The binder covered a surface of ribosome-binding factor A made up of an exposed β-sheet edge, the loop leading into it and the helices on either side. It was a 71-residue minibinder with three strands and a helix, and met the target mainly through its third strand and that helix. All structures and binding outcomes described here were computed, not measured.

Target sequence: MAKHRSNRLAETLKQEISQLIREELKDPRIGFVTVTSVEVADDLGNAKVYVSVLGDSQQAKDSLDALKRAAGFVRSEIGKRVRLRHAPEIVFKYDTSIEHGAHIAQLLRGVKQEEEKDEGESHDQ

Starting binder sequence: QVEIDIEIDERRLDDGSIRVDAVITIRYPHGGEEYEEIFVIVGNVKLDPEEARRLLKEHIRLIIEYVLRRQ

Each candidate carried one or more swaps in the incumbent, the best design up to that point, and replaced it only if predicted to bind better. Swaps always refer to binder residues.

## Candidate 1: D21E/E37M/I64E

The triple swap D21E/E37M/I64E was predicted to bind far worse than the starting design. Binder D21 in strand 2 had formed a salt bridge with target R22, and E37 in strand 3 another with target K14, while I64 in the helix only grazed target G120. The candidate could not be placed reliably on the target, and the loss could not be assigned to any one swap.

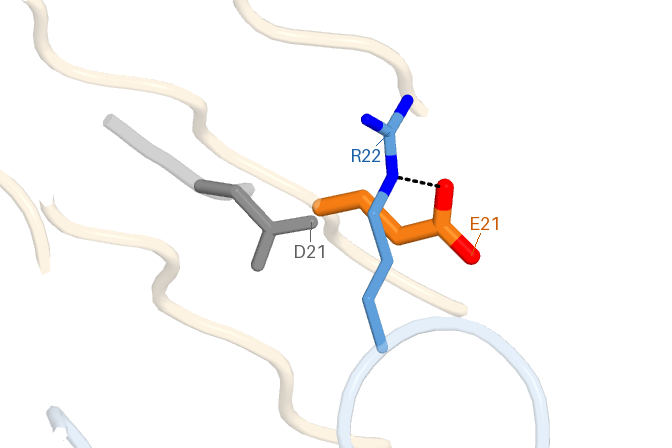
The D21E swap, with the old side chain in gray, the new one in orange and target R22 in blue. Each close-up shows one of several predicted models, with close polar atoms joined by dashes; some don't hold up in repeat predictions, and the text doesn't count them.

## Candidate 2: L68P

L68P, near the end of the binder helix, lowered predicted affinity. Neither residue made lasting contact with the target, but the binder moved, and its D9 salt bridge and R19 packing with target R22 were lost. Proline lacks the amide hydrogen that a helix uses for backbone bonding, so local distortion may have caused the movement.

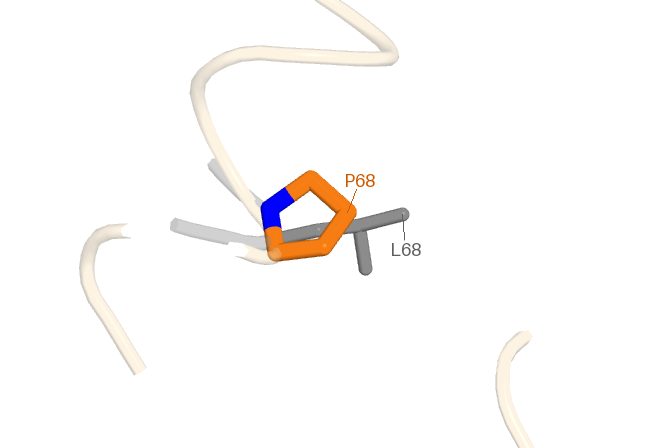
The L68P swap, with the old binder laid onto the new pose and no target residue near enough to draw.

## Candidate 3: V20L/Y35W/H59F

V20L/Y35W/H59F gave a better predicted binder and became the incumbent. In the binder helix, H59 had rested against target L54, whereas F59 spread across target F32, V33, T34, S52 and L54. L20 in strand 2 newly reached target F32, while position 35 in strand 3 had no consistent contact before or after.

The binder shifted, gaining a backbone hydrogen bond from V40 to target T34 and losing the D9 salt bridge to target R22. A nonpolar ring plausibly suited this largely hydrophobic patch better than histidine, although the three swaps were not separated.

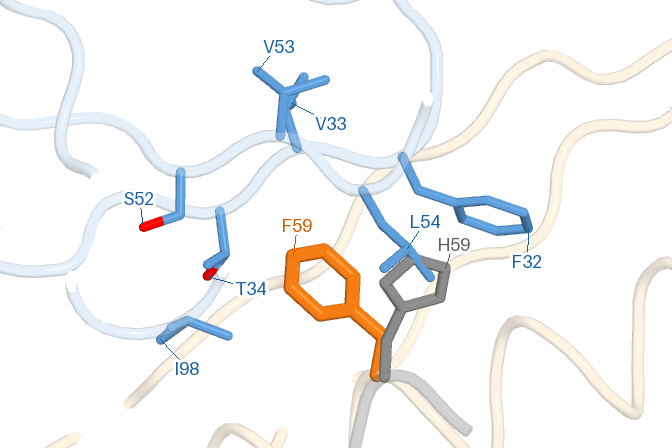
The H59F swap among target F32, V33, T34, S52, V53, L54 and I98.

## Candidate 4: E50K

E50K left predicted affinity about the same and was not kept. This helix position did not engage the target steadily with either side chain, which probably explains why reversing its charge mattered so little.

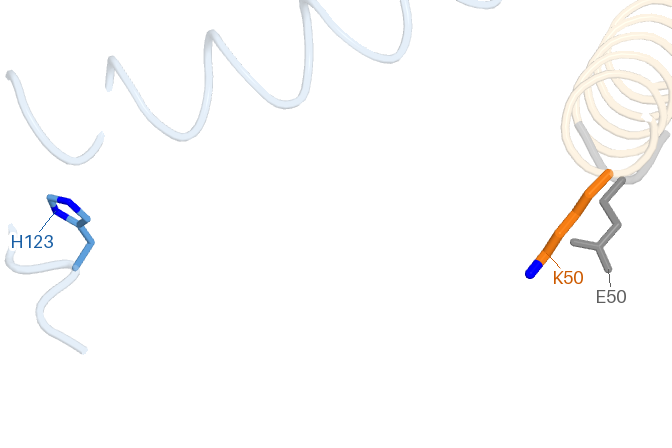
The E50K swap, shown with target H123.

## Candidate 5: D15Q/I63S

The predicted effect of D15Q/I63S was negative. Binder I63 in the helix had packed against target T34 and I98, which the smaller, polar serine scarcely reached. In a binder loop, Q15 lost the glancing contact of D15 with target P28, and the pose changed. Reduced nonpolar packing at position 63 seemed the likelier cause, but neither swap was tested alone.

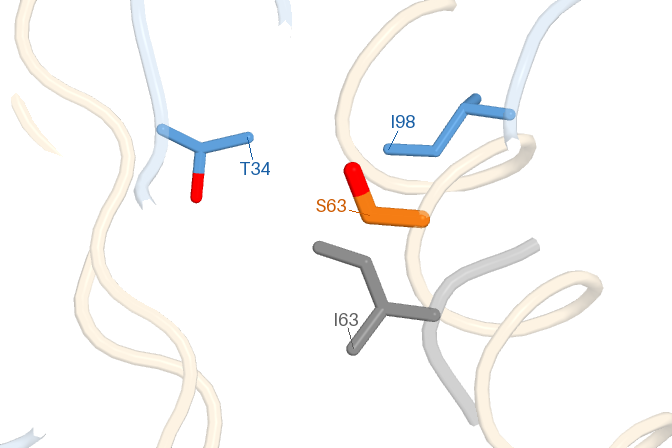
The I63S swap beside target T34 and I98.

## Candidate 6: L55W

With L55W in the helix, predicted binding was essentially unchanged, and the incumbent stood. Leucine lay against target F32, and tryptophan touched both F32 and L54 of the target. The site evidently had room for a larger hydrophobic group, but the added contact brought no clear benefit.

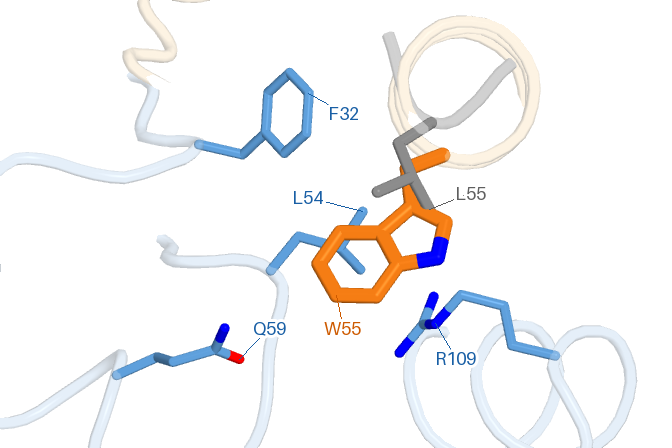
The L55W swap with target F32, L54, Q59 and R109.

## Candidate 7: E33R

E33R, in strand 3, had a neutral predicted effect and was not carried forward. Glutamate had no regular partner on the target, and arginine only brushed target H4. A hydrogen bond appeared elsewhere, from binder R69 to the backbone of target S97, without altering the result.

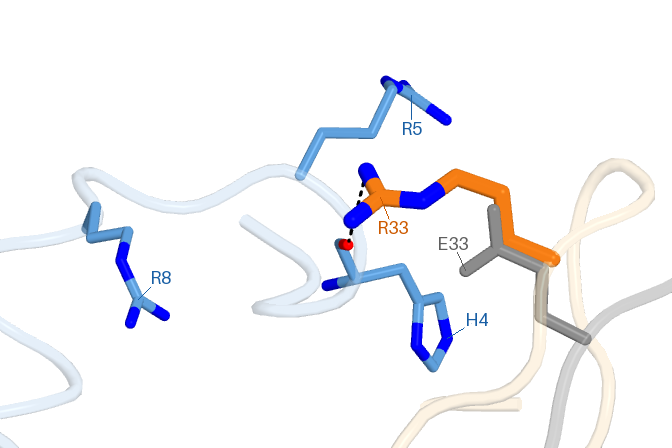
The E33R swap with target H4, R5 and R8.

## Candidate 8: E50I

E50I was predicted to bind about as well as the incumbent, so glutamate stayed. Isoleucine made no persistent target contact either, although binder N44 gained a hydrogen bond to the backbone of target K26. Acidic, basic and nonpolar residues had now behaved alike here, as expected of a position outside the interface.

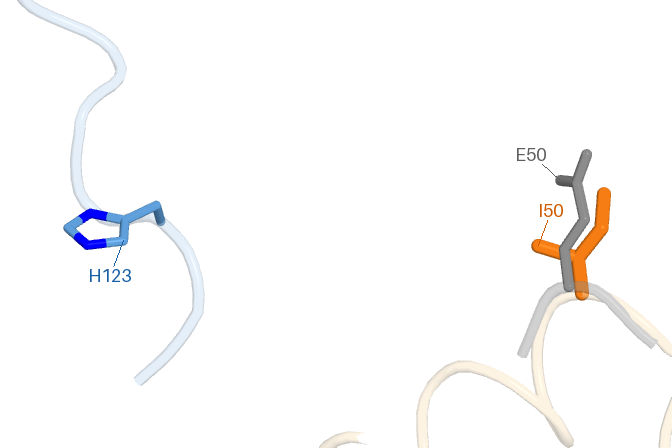
The E50I swap, shown with target H123.

## Candidate 9: R19L/E51D

Predicted affinity was far lower for R19L/E51D. Binder R19 in strand 2 had hydrogen-bonded to the backbone of target I21, R22 and L25, at the end of a target helix, whereas E51 in the binder helix had no stable contact. No dependable pose emerged for the candidate. Arginine suits the exposed carbonyls at a helix end and a leucine side chain cannot bond to them, making R19L the more probable, though unproven, cause.

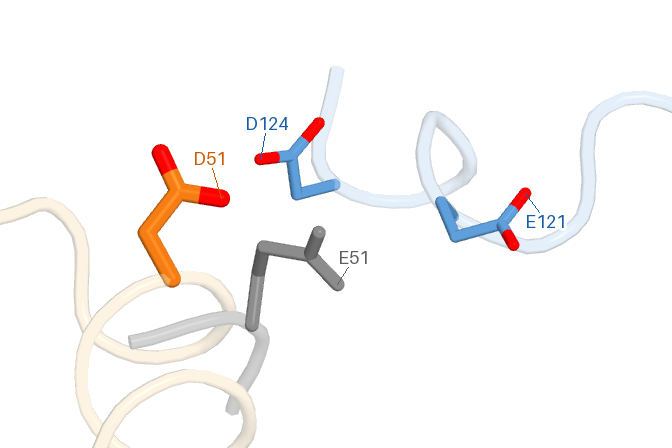
The E51D swap with target E121 and D124, the variant laid onto the earlier design's pose.

## Candidate 10: D21S/Y66W

D21S/Y66W was predicted to bind better, and both swaps were carried forward. In strand 2, S21 stayed against target R22 but gave up the salt bridge. In the helix, W66 kept the tyrosine's packing with target S97 and I98, extended to target T36 and hydrogen-bonded to S97. The larger indole may have supplied the gain, though the pairing left this open. The salt bridge, at least, was dispensable in this setting.

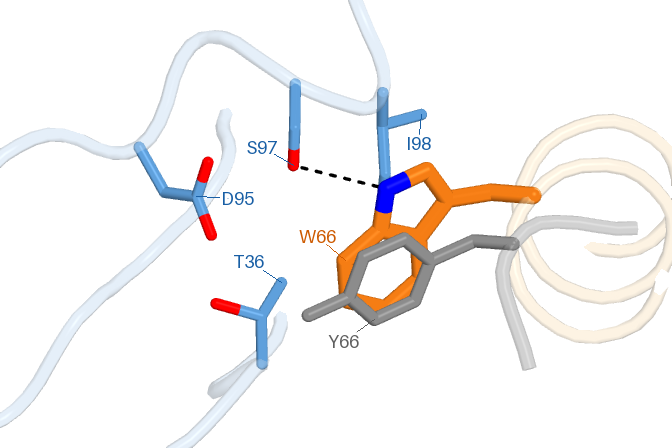
The Y66W swap with target T36, D95, S97 and I98.

## Candidate 11: F39K

F39K, in strand 3, produced a poorer predicted binder. Phenylalanine had lain against target K14. Lysine formed hydrogen bonds to the backbone of target V35 and T36, but also brought a positive charge close to K14. Repulsion and the loss of ring packing probably outweighed the new bonds.

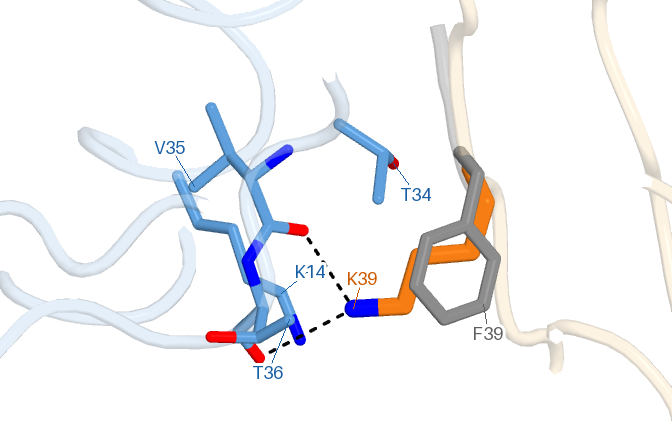
The F39K swap with target K14, T34, V35 and T36.

## Candidate 12: F39S

At the same position, F39S had a strongly negative predicted effect. Serine lost the packing against target K14 and only skimmed target S18 and T34. The binder shifted, separating L20 from target F32 and V42 from target R22, and breaking the V40 backbone bond to target T34. Together with the milder result for lysine, this suggested that side-chain bulk here helped to seat the strand.

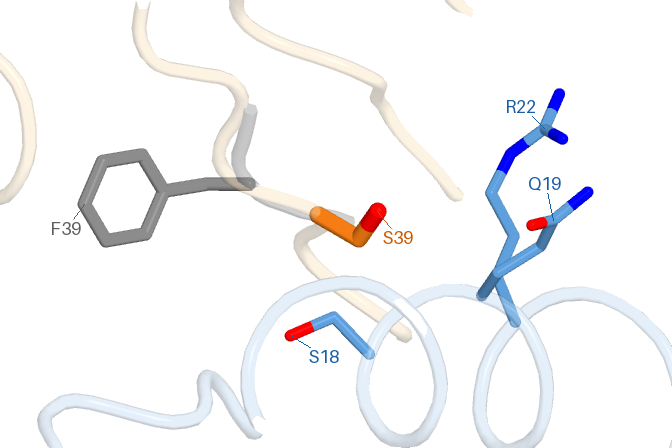
The F39S swap with target S18, Q19 and R22, the old binder laid onto the new pose.

## Candidate 13: V40Q

V40Q, in strand 3, raised predicted affinity and gave the next incumbent. Valine had contacted target S18 and R22. Glutamine retained the S18 packing and the backbone bond to target T34, and added hydrogen bonds to the side chain and backbone of target Q15. Binder I38 also gained a backbone hydrogen bond to Q15. A longer side chain ending in an amide appeared to match this polar helix face better.

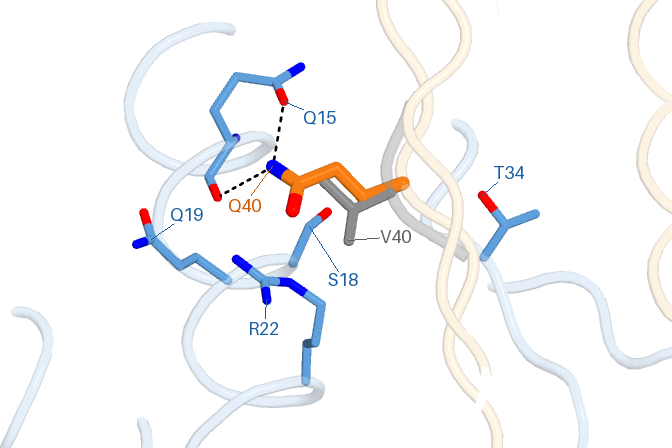
The V40Q swap with target Q15, S18, Q19, R22 and T34.

## Candidate 14: V45T

The predicted effect of V45T was positive, and the swap was kept. Valine and threonine are similar in shape, and both sat against target F32 at the end of strand 3. New hydrogen bonds arose elsewhere, from binder R19 and N44 to the backbone of target I21 and I30, respectively. The local contact did not explain the gain, which may have been indirect.

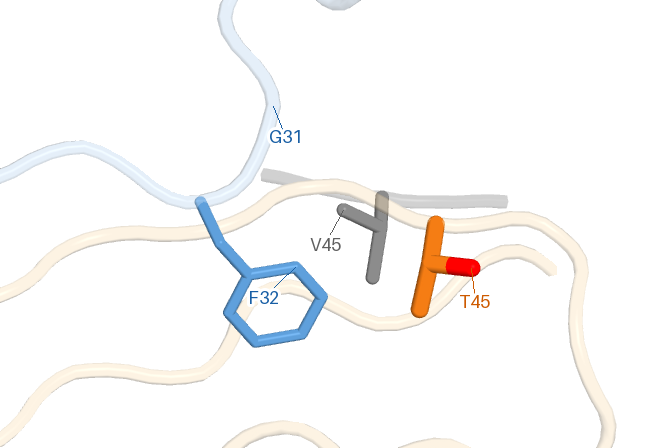
The V45T swap beside target G31 and F32.

## Candidate 15: W35L/G43W

W35L/G43W, both in strand 3, made a much poorer predicted binder. By this stage binder W35 lay along target K3, H4 and R5, and leucine lost those contacts. Binder G43 had lightly touched target I30, G31 and F32, whereas W43 pressed against G31 and F32.

The pose moved, with binder L20 leaving target F32 and I38 losing its backbone bonds to target K14 and Q15. Bulk in place of glycine may have displaced the strand, but the lost packing at position 35 could also have contributed.

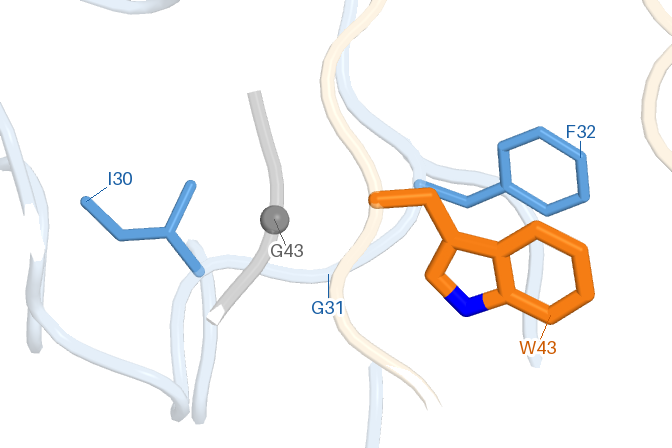
The G43W swap with target I30, G31 and F32.

## Candidate 16: I38V

I38V made no appreciable difference to predicted affinity and was not adopted. Both residues packed against target Q15 and made backbone hydrogen bonds to target K14 and Q15, so the extra carbon of isoleucine seemed unnecessary at this strand 3 position. New contacts elsewhere, from binder V23 to target R22 and binder E36 to target H4, gave no net advantage.

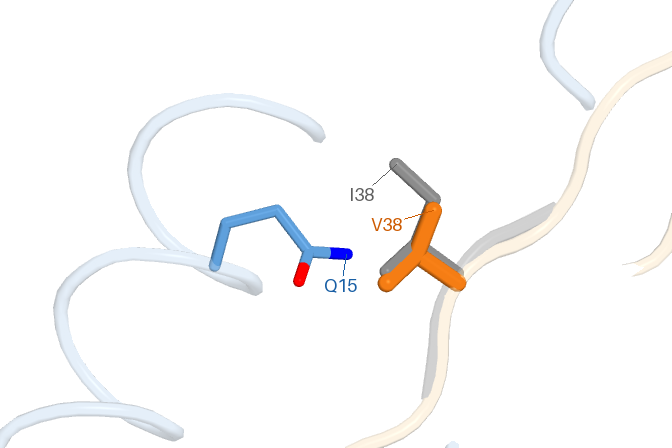
The I38V swap beside target Q15.

## Candidate 17: Q40V

The reversion Q40V was predicted to bind worse, and glutamine was retained. In the incumbent, Q40 hydrogen-bonded to target Q15 and R22 and packed against target S18, Q19 and R22. Valine preserved some packing and the backbone bond to target T34, but lost the side-chain hydrogen bonds, and binder I38 lost its bond to Q15. A salt bridge from binder E37 to target K14 did not compensate, supporting the interpretation of candidate 13.

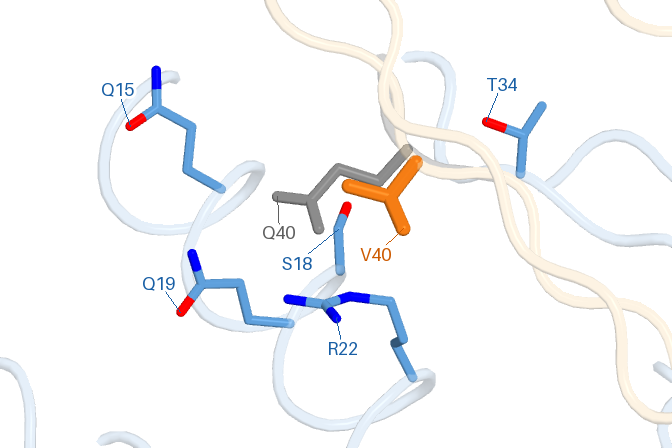
The Q40V swap with target Q15, S18, Q19, R22 and T34.

## Candidate 18: F59Q

Predicted affinity fell sharply with F59Q in the helix. Phenylalanine had covered target F32, V33, T34, S52 and L54, whereas glutamine packed only against L54 and hydrogen-bonded to T34. Some contacts formed elsewhere, but binder R19, Q40 and N44 lost hydrogen bonds to target I21, T34 and I30, respectively. This single swap suggested that the ring steadied the wider interface in a way that a polar side chain could not.

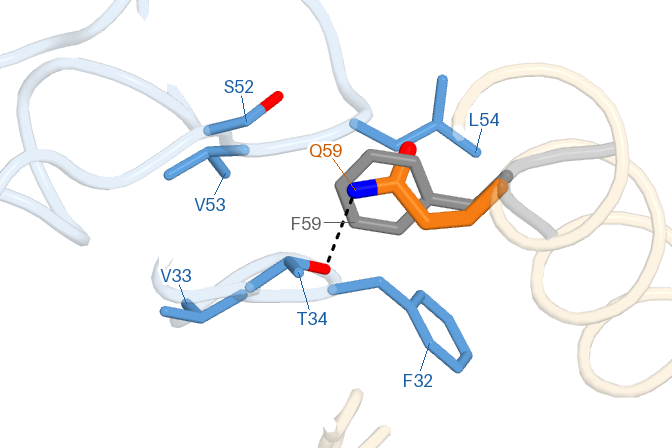
The F59Q swap with target F32, V33, T34, S52, V53 and L54.

## Final design and target preferences

Candidate 14 was the best design overall, carrying V20L/D21S/Y35W/V40Q/V45T/H59F/Y66W. It was predicted to bind far better than the starting design, and its interface was modelled with confidence.

Final binder sequence: QVEIDIEIDERRLDDGSIRLSAVITIRYPHGGEEWEEIFQIVGNTKLDPEEARRLLKEFIRLIIEWVLRRQ

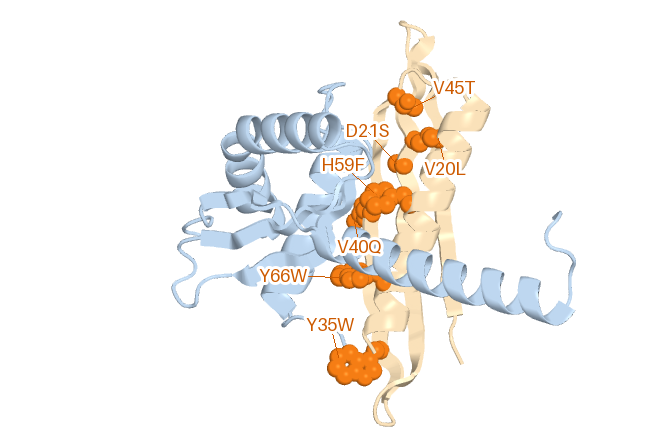
The final complex, with the target in pale blue, the binder in pale orange and side chains that differ from the start as orange spheres.

The predictions favored a binder strand running along the target's sheet edge, with backbone pairing from binder V42 and N44 to target V33 and I30. They also favored hydrophobic cover over target F32, T34 and L54, centered on phenylalanine at binder position 59 and flanked by L20, L55, L56 and I63. Single swaps further supported a large, uncharged ring at position 39 against target K14, glutamine at 40 to hydrogen-bond with the target helix, and threonine over valine at 45.

Support was less direct, coming from combined swaps, for arginine at binder position 19 to cap the target helix, tryptophan at 66 near target S97 and I98, and tryptophan at 35 along the target's N-terminus. Binder positions 33, 38, 50 and 55 tolerated the swaps tried. The predictions disfavored a polar residue at 59, a small or positively charged one at 39, and proline at 68 in the helix. More tentatively, they also weighed against leucine at 19, serine at 63 and bulk in place of glycine at 43.